A binder for the ParE-like toxin domain-containing protein of a type II toxin-antitoxin system from Halanaerobiales faced a problem of mixed chemistry. The site combined isoleucines and a leucine, which favor burial away from water, with glutamates, lysines and asparagines, which need either water or a polar partner. Every structure and every change in binding described here was computed by a model, and none was measured.

The target sequence was: MSDYSIEIIHLIKNDLKKLKHQKEDAINQIISLENNPVKKSKSLSGILKGLRSFQFTLADGQYRAIFKILEDNKVYLLIIIGSRQNIYLEAKRRVKSLKKQVLI

The starting minibinder, 70 residues long, was: NEETTRRILRRFKRIGQRKGRALLRRLLRAAGPGASEEEKARIRSRARRAALKLQLLLFANATEKDIEQQ

Backbone model:
């Protein structure tokens, strides 16, 4: 499974902008997922079932990247990046929108 | 607009892939014909990460002006 790609939804741009000067550090940690994404992440449940969460640390606290593995482990679709406190509710909203567009 | 954003995402992916392929060729050449399969796999992984990093950095730094010029 060496030909992984990261795909993103357009809202990820806003997530990255909120990280300001920390966005490069966040990107570096997120691309490390291609090595062992299942071991480095946790499976989510409930309305987010089928998604995974990768937790990482920036200078100002704990962050998560929520993603879905598609195409038999060849594609990681990033759905949201954010701090621990506010990510869960927004992830539910984005998932509902993606399902409505028949993209997942 | 969402269609313009999707076109920009594809462009940044292609730019990242070009950097990744160029880096891959350079690193495989430097490793030489005697490189182990494990060393070659590490080189391919390094090139993939470089491609993804560039793709995401370009997207993260894109301005509204950059988006509108698509």
């Amino acid at each position: 499974m060496s030909d992984y790609s990261i795909e993103i939804i357009h809202l990820i741009k806003n997530d990255l902008k909120k990280l300001k000067h920390q966005k490069e550090d966040a990107i570096n940690q997120i691309i490390s997922l291609e090595n062992n994404p299942v071991k480095k992440s946790k499976s989510l449940s409930g309305i987010l079932k089928g998604l995974r969460s990768f937790q990482f640390t920036l200078a100002d606290g704990q962050y998560r990247a929520i993603f879905k593995i598609l195409e038999d482990n060849k594609v990681y679709l990033l759905i949201i990046i954010g701090s621990r406190q506010n990510i869960y509710l927004e992830a539910k909203r984005r998932v509902k929108s993606l399902k409505k567009q028949v993209l997942i | 607009n969402e269609e313009t954003t999707r076109r920009i995402l594809r462009r940044f992916k292609r730019i990242g892939q070009r950097k990744g392929r160029a880096l891959l060729r350079r690193l495989l050449r430097a490793a030489g014909p005697g490189a182990s399969e494990e060393e070659k796999a590490r080189i391919r992984s390094r090139a993939r990460r470089a491609a993804l990093k560039l793709q995401l950095l370009l997207f993260a730094n894109a301005t509204e002006k950059d988006i509108e010029q698509q």

The binder's second helix supplied most of the starting interface. Its Leu52, Leu56, Leu57, Phe59 and Ala60 covered hydrophobic target residues, while its Arg48, Arg49 and Lys53 paired with target glutamates. The first helix lay along a target strand. This design was the first baseline, meaning the best design so far, from which each candidate was made and against which it was judged.

What K53Y and F59E together did to predicted binding was reduce it sharply. Binder Lys53 had formed a salt bridge with target Glu24 and a hydrogen bond with Asn28, while binder Phe59 had nestled among target Ile8, His10, Ile12 and Lys13. The candidate could not be placed reliably on the target. A carboxylate in that largely hydrophobic pocket was a plausible cause, but the effects of the two substitutions could not be separated.

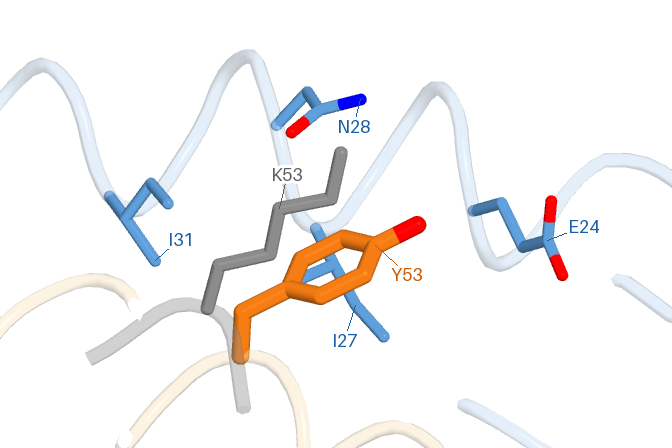
K53Y is shown with target Glu24, Ile27, Asn28 and Ile31, with the old side chain gray, the new one orange and the target's residues blue. Dashes in these pictures mark polar contacts in a single prediction; the text goes by what most predictions agree on, which may be fewer bonds.

The modelled interaction of the N61R candidate kept roughly the strength of the baseline. Asn61, at the end of the binder's second helix, had hydrogen-bonded to target Lys23, whereas arginine found no lasting partner. New contacts from binder Glu2 to target His10 and from binder Ala60 to target Lys23 may have compensated. The baseline stayed unchanged.

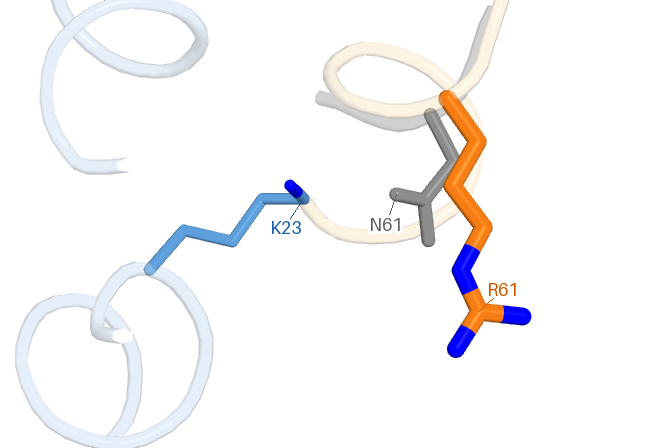
N61R is shown with target Lys23.

Put simply, K53I was predicted to make the binder stick less tightly. Isoleucine could not reproduce the lysine's polar bonds to target Glu24 and Asn28, and no dependable structure emerged. Its short, branched side chain may have offered too little packing in exchange, and it was not kept.

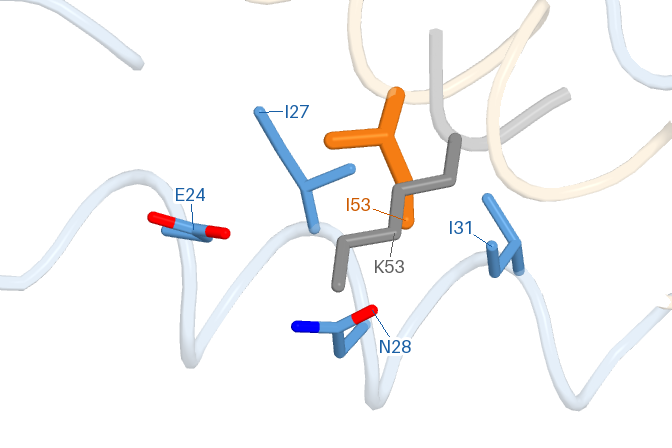
K53I is shown with target Glu24, Ile27, Asn28 and Ile31.

The K53F candidate, set against the baseline, was a stronger binder in the model. It also gave up the lysine's polar bonds, but the ring stayed against target Glu24 and Asn28 and reached Ile27 and Ile31 as well. Binder Ser45 gained a hydrogen bond to target Asn35, although binder Leu57 lost touch with target Ile27. A broad ring probably buried enough hydrophobic surface to repay the lost salt bridge, where isoleucine could not. K53F entered the baseline.

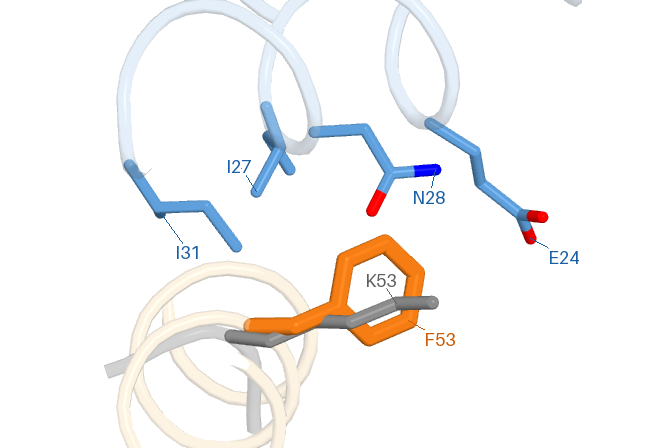
K53F is shown with target Glu24, Ile27, Asn28 and Ile31.

After Q55F, predicted binding deteriorated. Gln55 on the binder's second helix had only grazed target Ile6, and phenylalanine settled against target Ile8. Further along the helix, however, binder Ser45 lost its hydrogen bonds to target Glu34 and Asn35, and binder Arg49 no longer leaned on Glu34. The distant losses apparently outweighed the local gain, and glutamine remained.

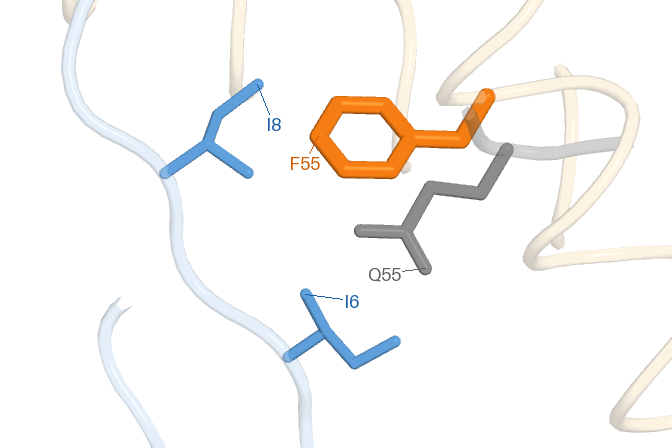
Q55F is shown with target Ile6 and Ile8.

What A47V with L52F did to computed binding was lower it greatly. Binder position 47 made no sustained contact with either side chain. Binder Leu52 had touched target Ile6, Ile31 and Glu34, and phenylalanine traded Ile6 for Tyr4 and Ser5. The same Ser45 and Arg49 contacts disappeared as with Q55F. The larger ring may have disturbed the seating of the second helix, though valine, a poorer helix former than alanine, could have contributed. Neither was kept.

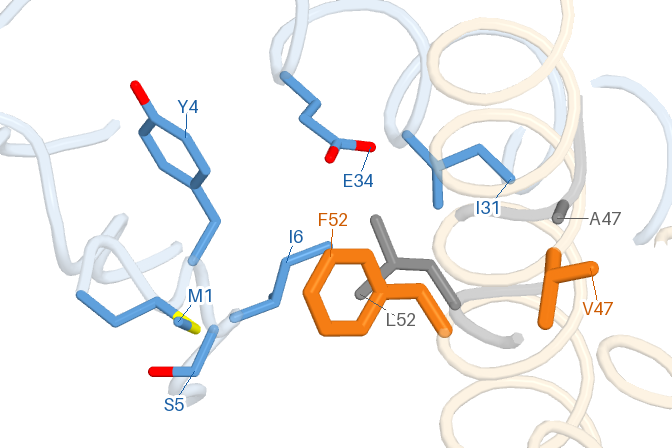
L52F and A47V are shown with target Met1, Tyr4, Ser5, Ile6, Ile31 and Glu34.

The interaction made by the N1S candidate matched the baseline in predicted strength. Neither asparagine nor serine at the binder's amino terminus engaged the target, and binder Arg48 stopped resting on target Glu34 at no evident cost. Asparagine stayed.

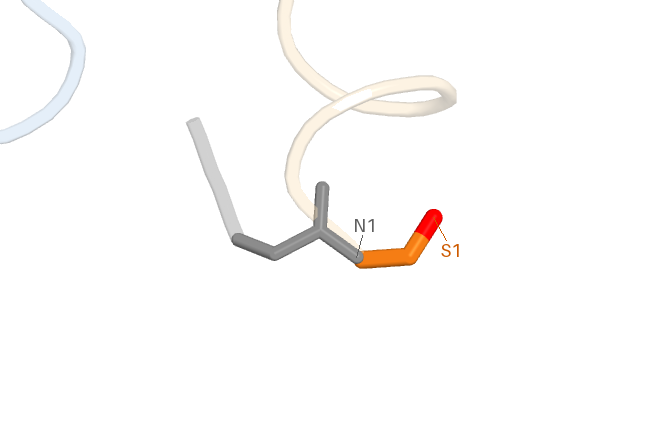
N1S is shown with the old binder laid onto the new pose and no target residue close enough to draw.

In plain terms, R49T was expected to make the binder hold on far less tightly. Arg49, on the binder's second helix, had lain across target Ile31, Ser32 and Glu34, with a salt bridge to Glu34 and a hydrogen bond to Asn35. The threonine candidate had no trustworthy bound structure and was dropped. Arginine's reach and charge seemed to matter more than any repulsion from nearby target Lys40.

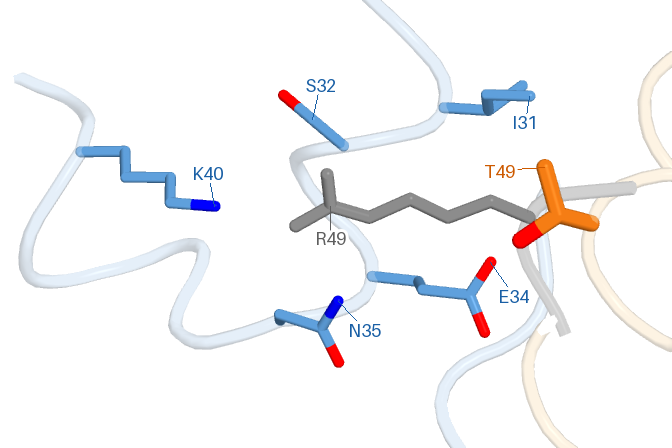
R49T is shown with target Ile31, Ser32, Glu34, Asn35 and Lys40.

The T63E candidate, compared with the baseline, was predicted to be an equivalent binder. Thr63, in the loop after the binder's second helix, had brushed target Lys13, and glutamate formed a salt bridge with target Lys17. Exposed charge pairs often gain little because water already stabilizes both partners, which may have applied here. It was not adopted.

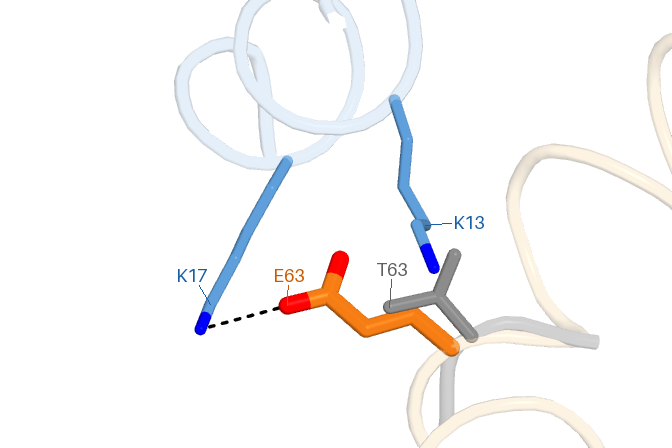
T63E is shown with target Lys13 and Lys17.

After R49V and L57K, modelled binding deteriorated severely, and the complex could not be predicted with confidence. Valine, like threonine, lacked the length and charge with which binder Arg49 had engaged target Glu34 and Asn35. Binder Leu57 had rested on target Glu24, but offering that acid a lysine did not rescue the candidate. Losing the arginine was a likely cause, although the share of L57K was unknown. Both were discarded.

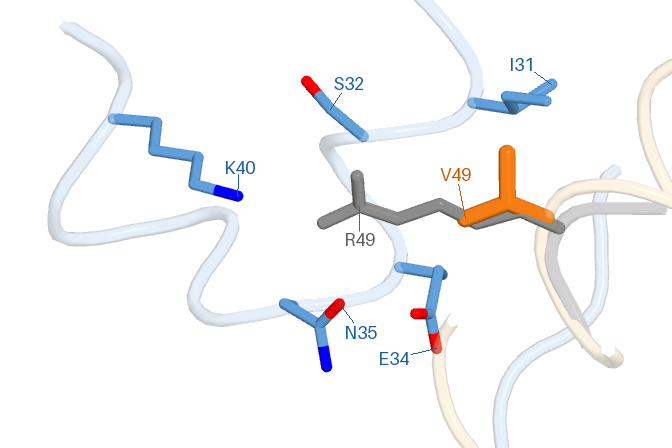
R49V is shown laid onto the earlier design's pose, with target Ile31, Ser32, Glu34, Asn35 and Lys40.

What R11Y did to predicted binding, relative to the baseline, was improve it. Neither arginine nor tyrosine at this position on the binder's first helix held any stable contact with the target, and the only addition was binder Glu2 settling against target His10. The contacts did little to explain the gain, which may have arisen within the binder. R11Y joined K53F in the baseline.

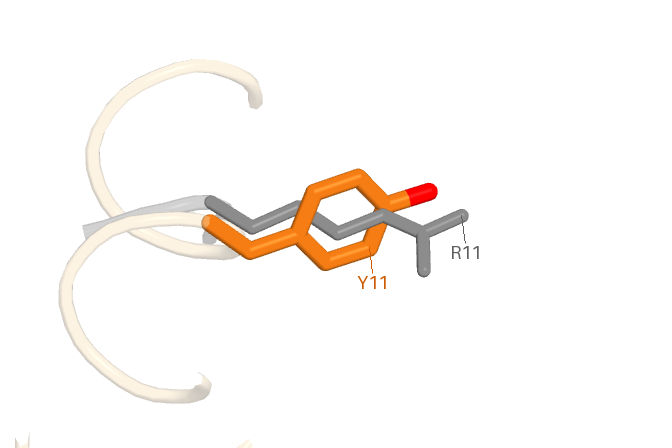
R11Y is shown with no target residue close enough to draw.

With Q55F made on this new baseline, the computed interaction kept about the same strength. Phenylalanine again exchanged a glancing touch on target Ile6 for packing against Ile8. Binder Lys13 gained a salt bridge to target Glu7 and binder Leu57 reached target Lys23 and Ile27, but binder Glu2 let go of target Ile9 and His10. These changes appeared to cancel, and the baseline stood.

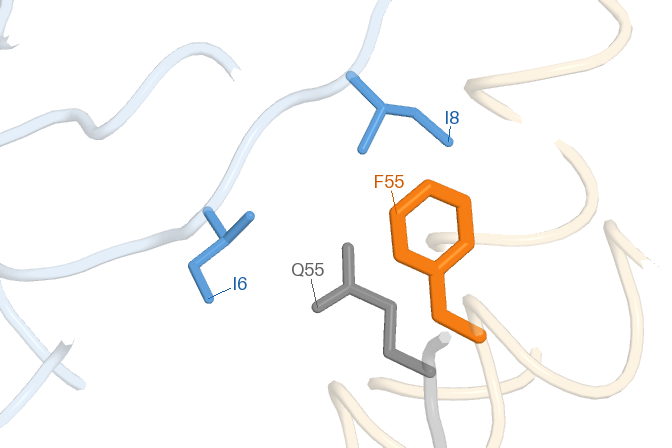
Q55F is shown with target Ile6 and Ile8.

Put simply, F12A with Q55F was predicted to make the binder stick more tightly. Binder Phe55 again met target Ile8, while position 12 on the first helix had no regular target partner before or after. The binder shifted on the target: its Arg6 now packed against and hydrogen-bonded to target His10, and its Thr5 met target Lys13, while its Glu2 and Thr5 lost their hydrogen bonds to His10. Since Q55F alone had been neutral, removing the ring at 12 may have made room for the ring at 55, but F12A was never tested alone. Both entered the baseline.

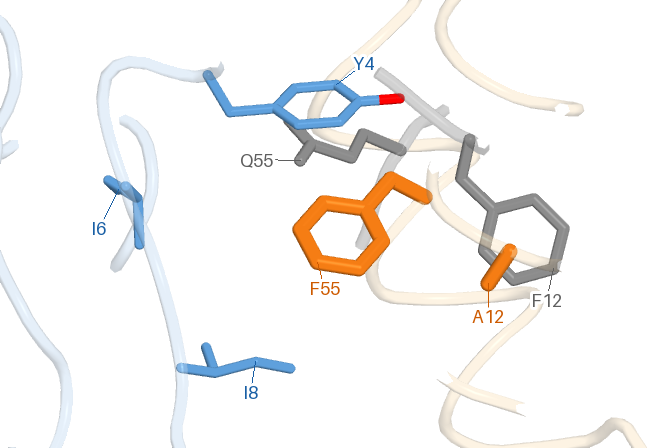
Q55F and F12A are shown with target Tyr4, Ile6 and Ile8.

The R48N candidate, set against that baseline, was an equivalent binder in the model. Arg48 on the binder's second helix had formed a salt bridge with target Glu34, whereas asparagine made no persistent contact, and binder Leu52 also parted from Glu34. This charge pair thus seemed dispensable, though the substitution brought no gain and was left out.

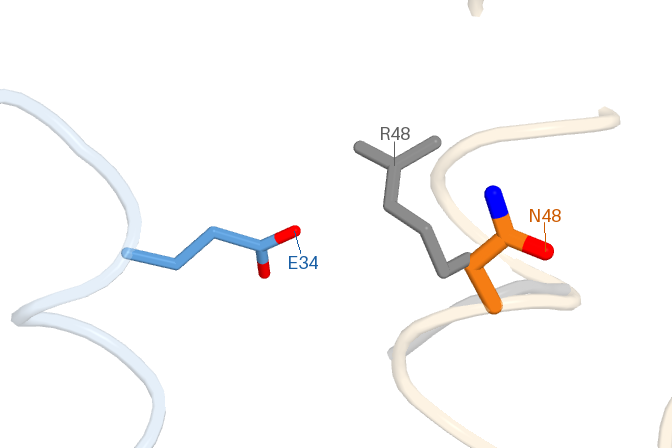
R48N is shown with target Glu34.

Predicted binding after L52V remained comparable. Valine preserved the binder's contacts with target Ile6 and Ile31 and gave up only Glu34. Covering those isoleucines was plausibly this position's main job, consistent with the poor showing of the L52F-containing candidate, which had lost Ile6. Leucine was retained.

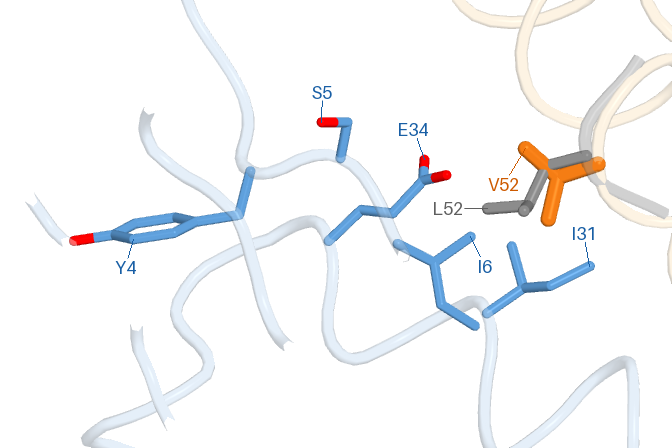
L52V is shown with target Tyr4, Ser5, Ile6, Ile31 and Glu34.

What A60D did to modelled binding was reduce it drastically. Ala60, near the end of the binder's second helix, had fitted against target Leu16 and Lys23, with a backbone hydrogen bond to target Lys13. No reliable arrangement was found with aspartate, which probably forced a larger, charged group into a snug, mostly nonpolar space. Alanine stayed.

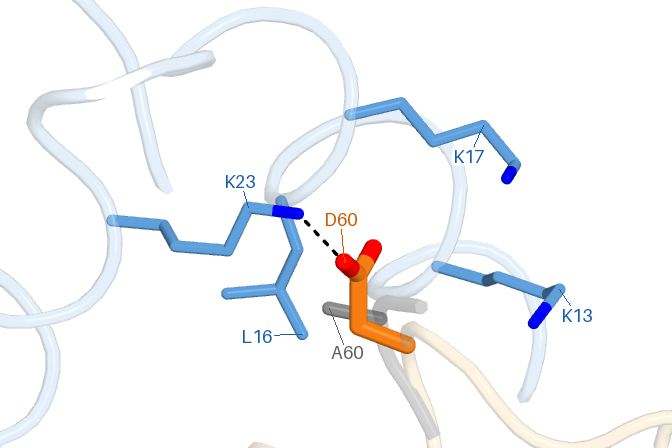
A60D is shown with target Lys13, Leu16, Lys17 and Lys23.

The interaction made by the K13R candidate held the baseline's predicted strength. On the binder's first helix, arginine preserved the lysine's salt bridge to target Glu7 and added a hydrogen bond to the backbone of target Ile6. Binder Arg49 regained a salt bridge with target Glu34, but binder Leu52 left Glu34 and binder Arg6 lost its hydrogen bond to target His10. The trade seemed even, and lysine remained.

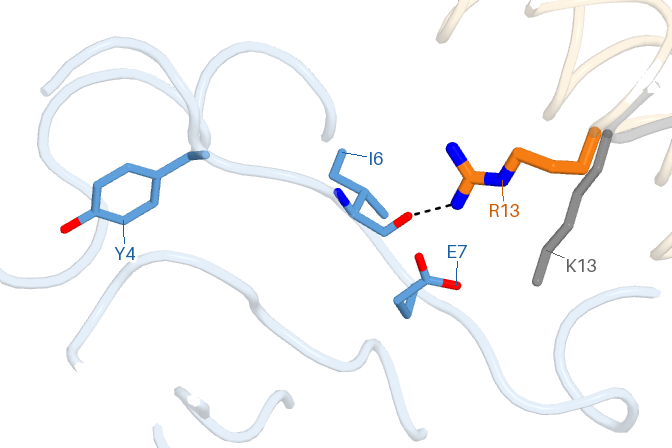
K13R is shown with target Tyr4, Ile6 and Glu7.

In short, Q17F was expected to leave the binder sticking much as before. Gln17 on the binder's first helix had no settled target contact, whereas phenylalanine reached target Tyr4. Binder Arg6 again lost its hydrogen bond to target His10, perhaps offsetting this peripheral packing. The substitution was not carried forward.

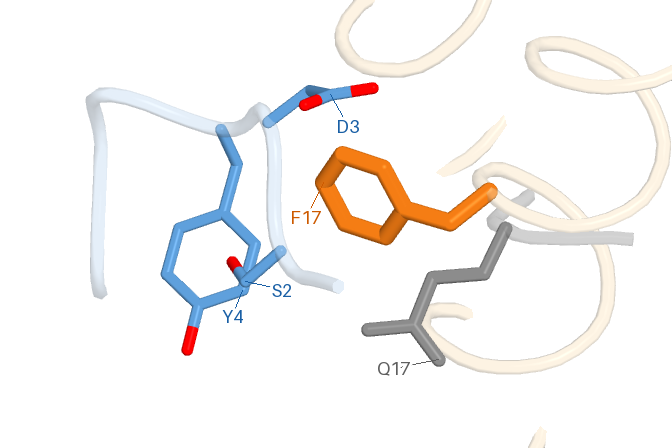
Q17F is shown with target Ser2, Asp3 and Tyr4.

The best design overall carried R11Y, F12A, K53F and Q55F. It was predicted to bind far better than the start, through a confidently modelled interface.

Its sequence was: NEETTRRILRYAKRIGQRKGRALLRRLLRAAGPGASEEEKARIRSRARRAALFLFLLLFANATEKDIEQQ

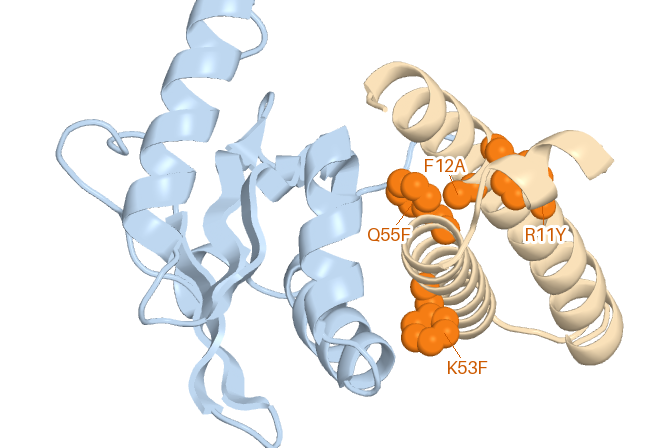
The whole final complex is shown with the target pale blue, the binder pale orange and the side chains that differ from the start as orange spheres.

The predictions favored a binder whose second helix presented a closely fitted hydrophobic face: an aliphatic residue at 52 for target Ile6 and Ile31, phenylalanine at 53 for target Ile27 and Ile31, and a small alanine at 60 beside target Leu16. Binder Leu56, Leu57 and Phe59 completed that face, though none was varied alone. They also favored arginine at 49, near target Ile31 and Glu34, while the arginine at 48 was replaceable. On the first helix, either lysine or arginine at 13 suited target Glu7, tyrosine was preferred to arginine at 11, and alanine at 12 was favored together with phenylalanine at 55 over target Ile8. Extra contacts at the rim earned little. The changes to avoid, as the predictions had it, were short branched side chains at 49 or 53 and an acid at 60, and, less certainly because each came paired with another substitution, an acid at 59 or a bulky ring at 52.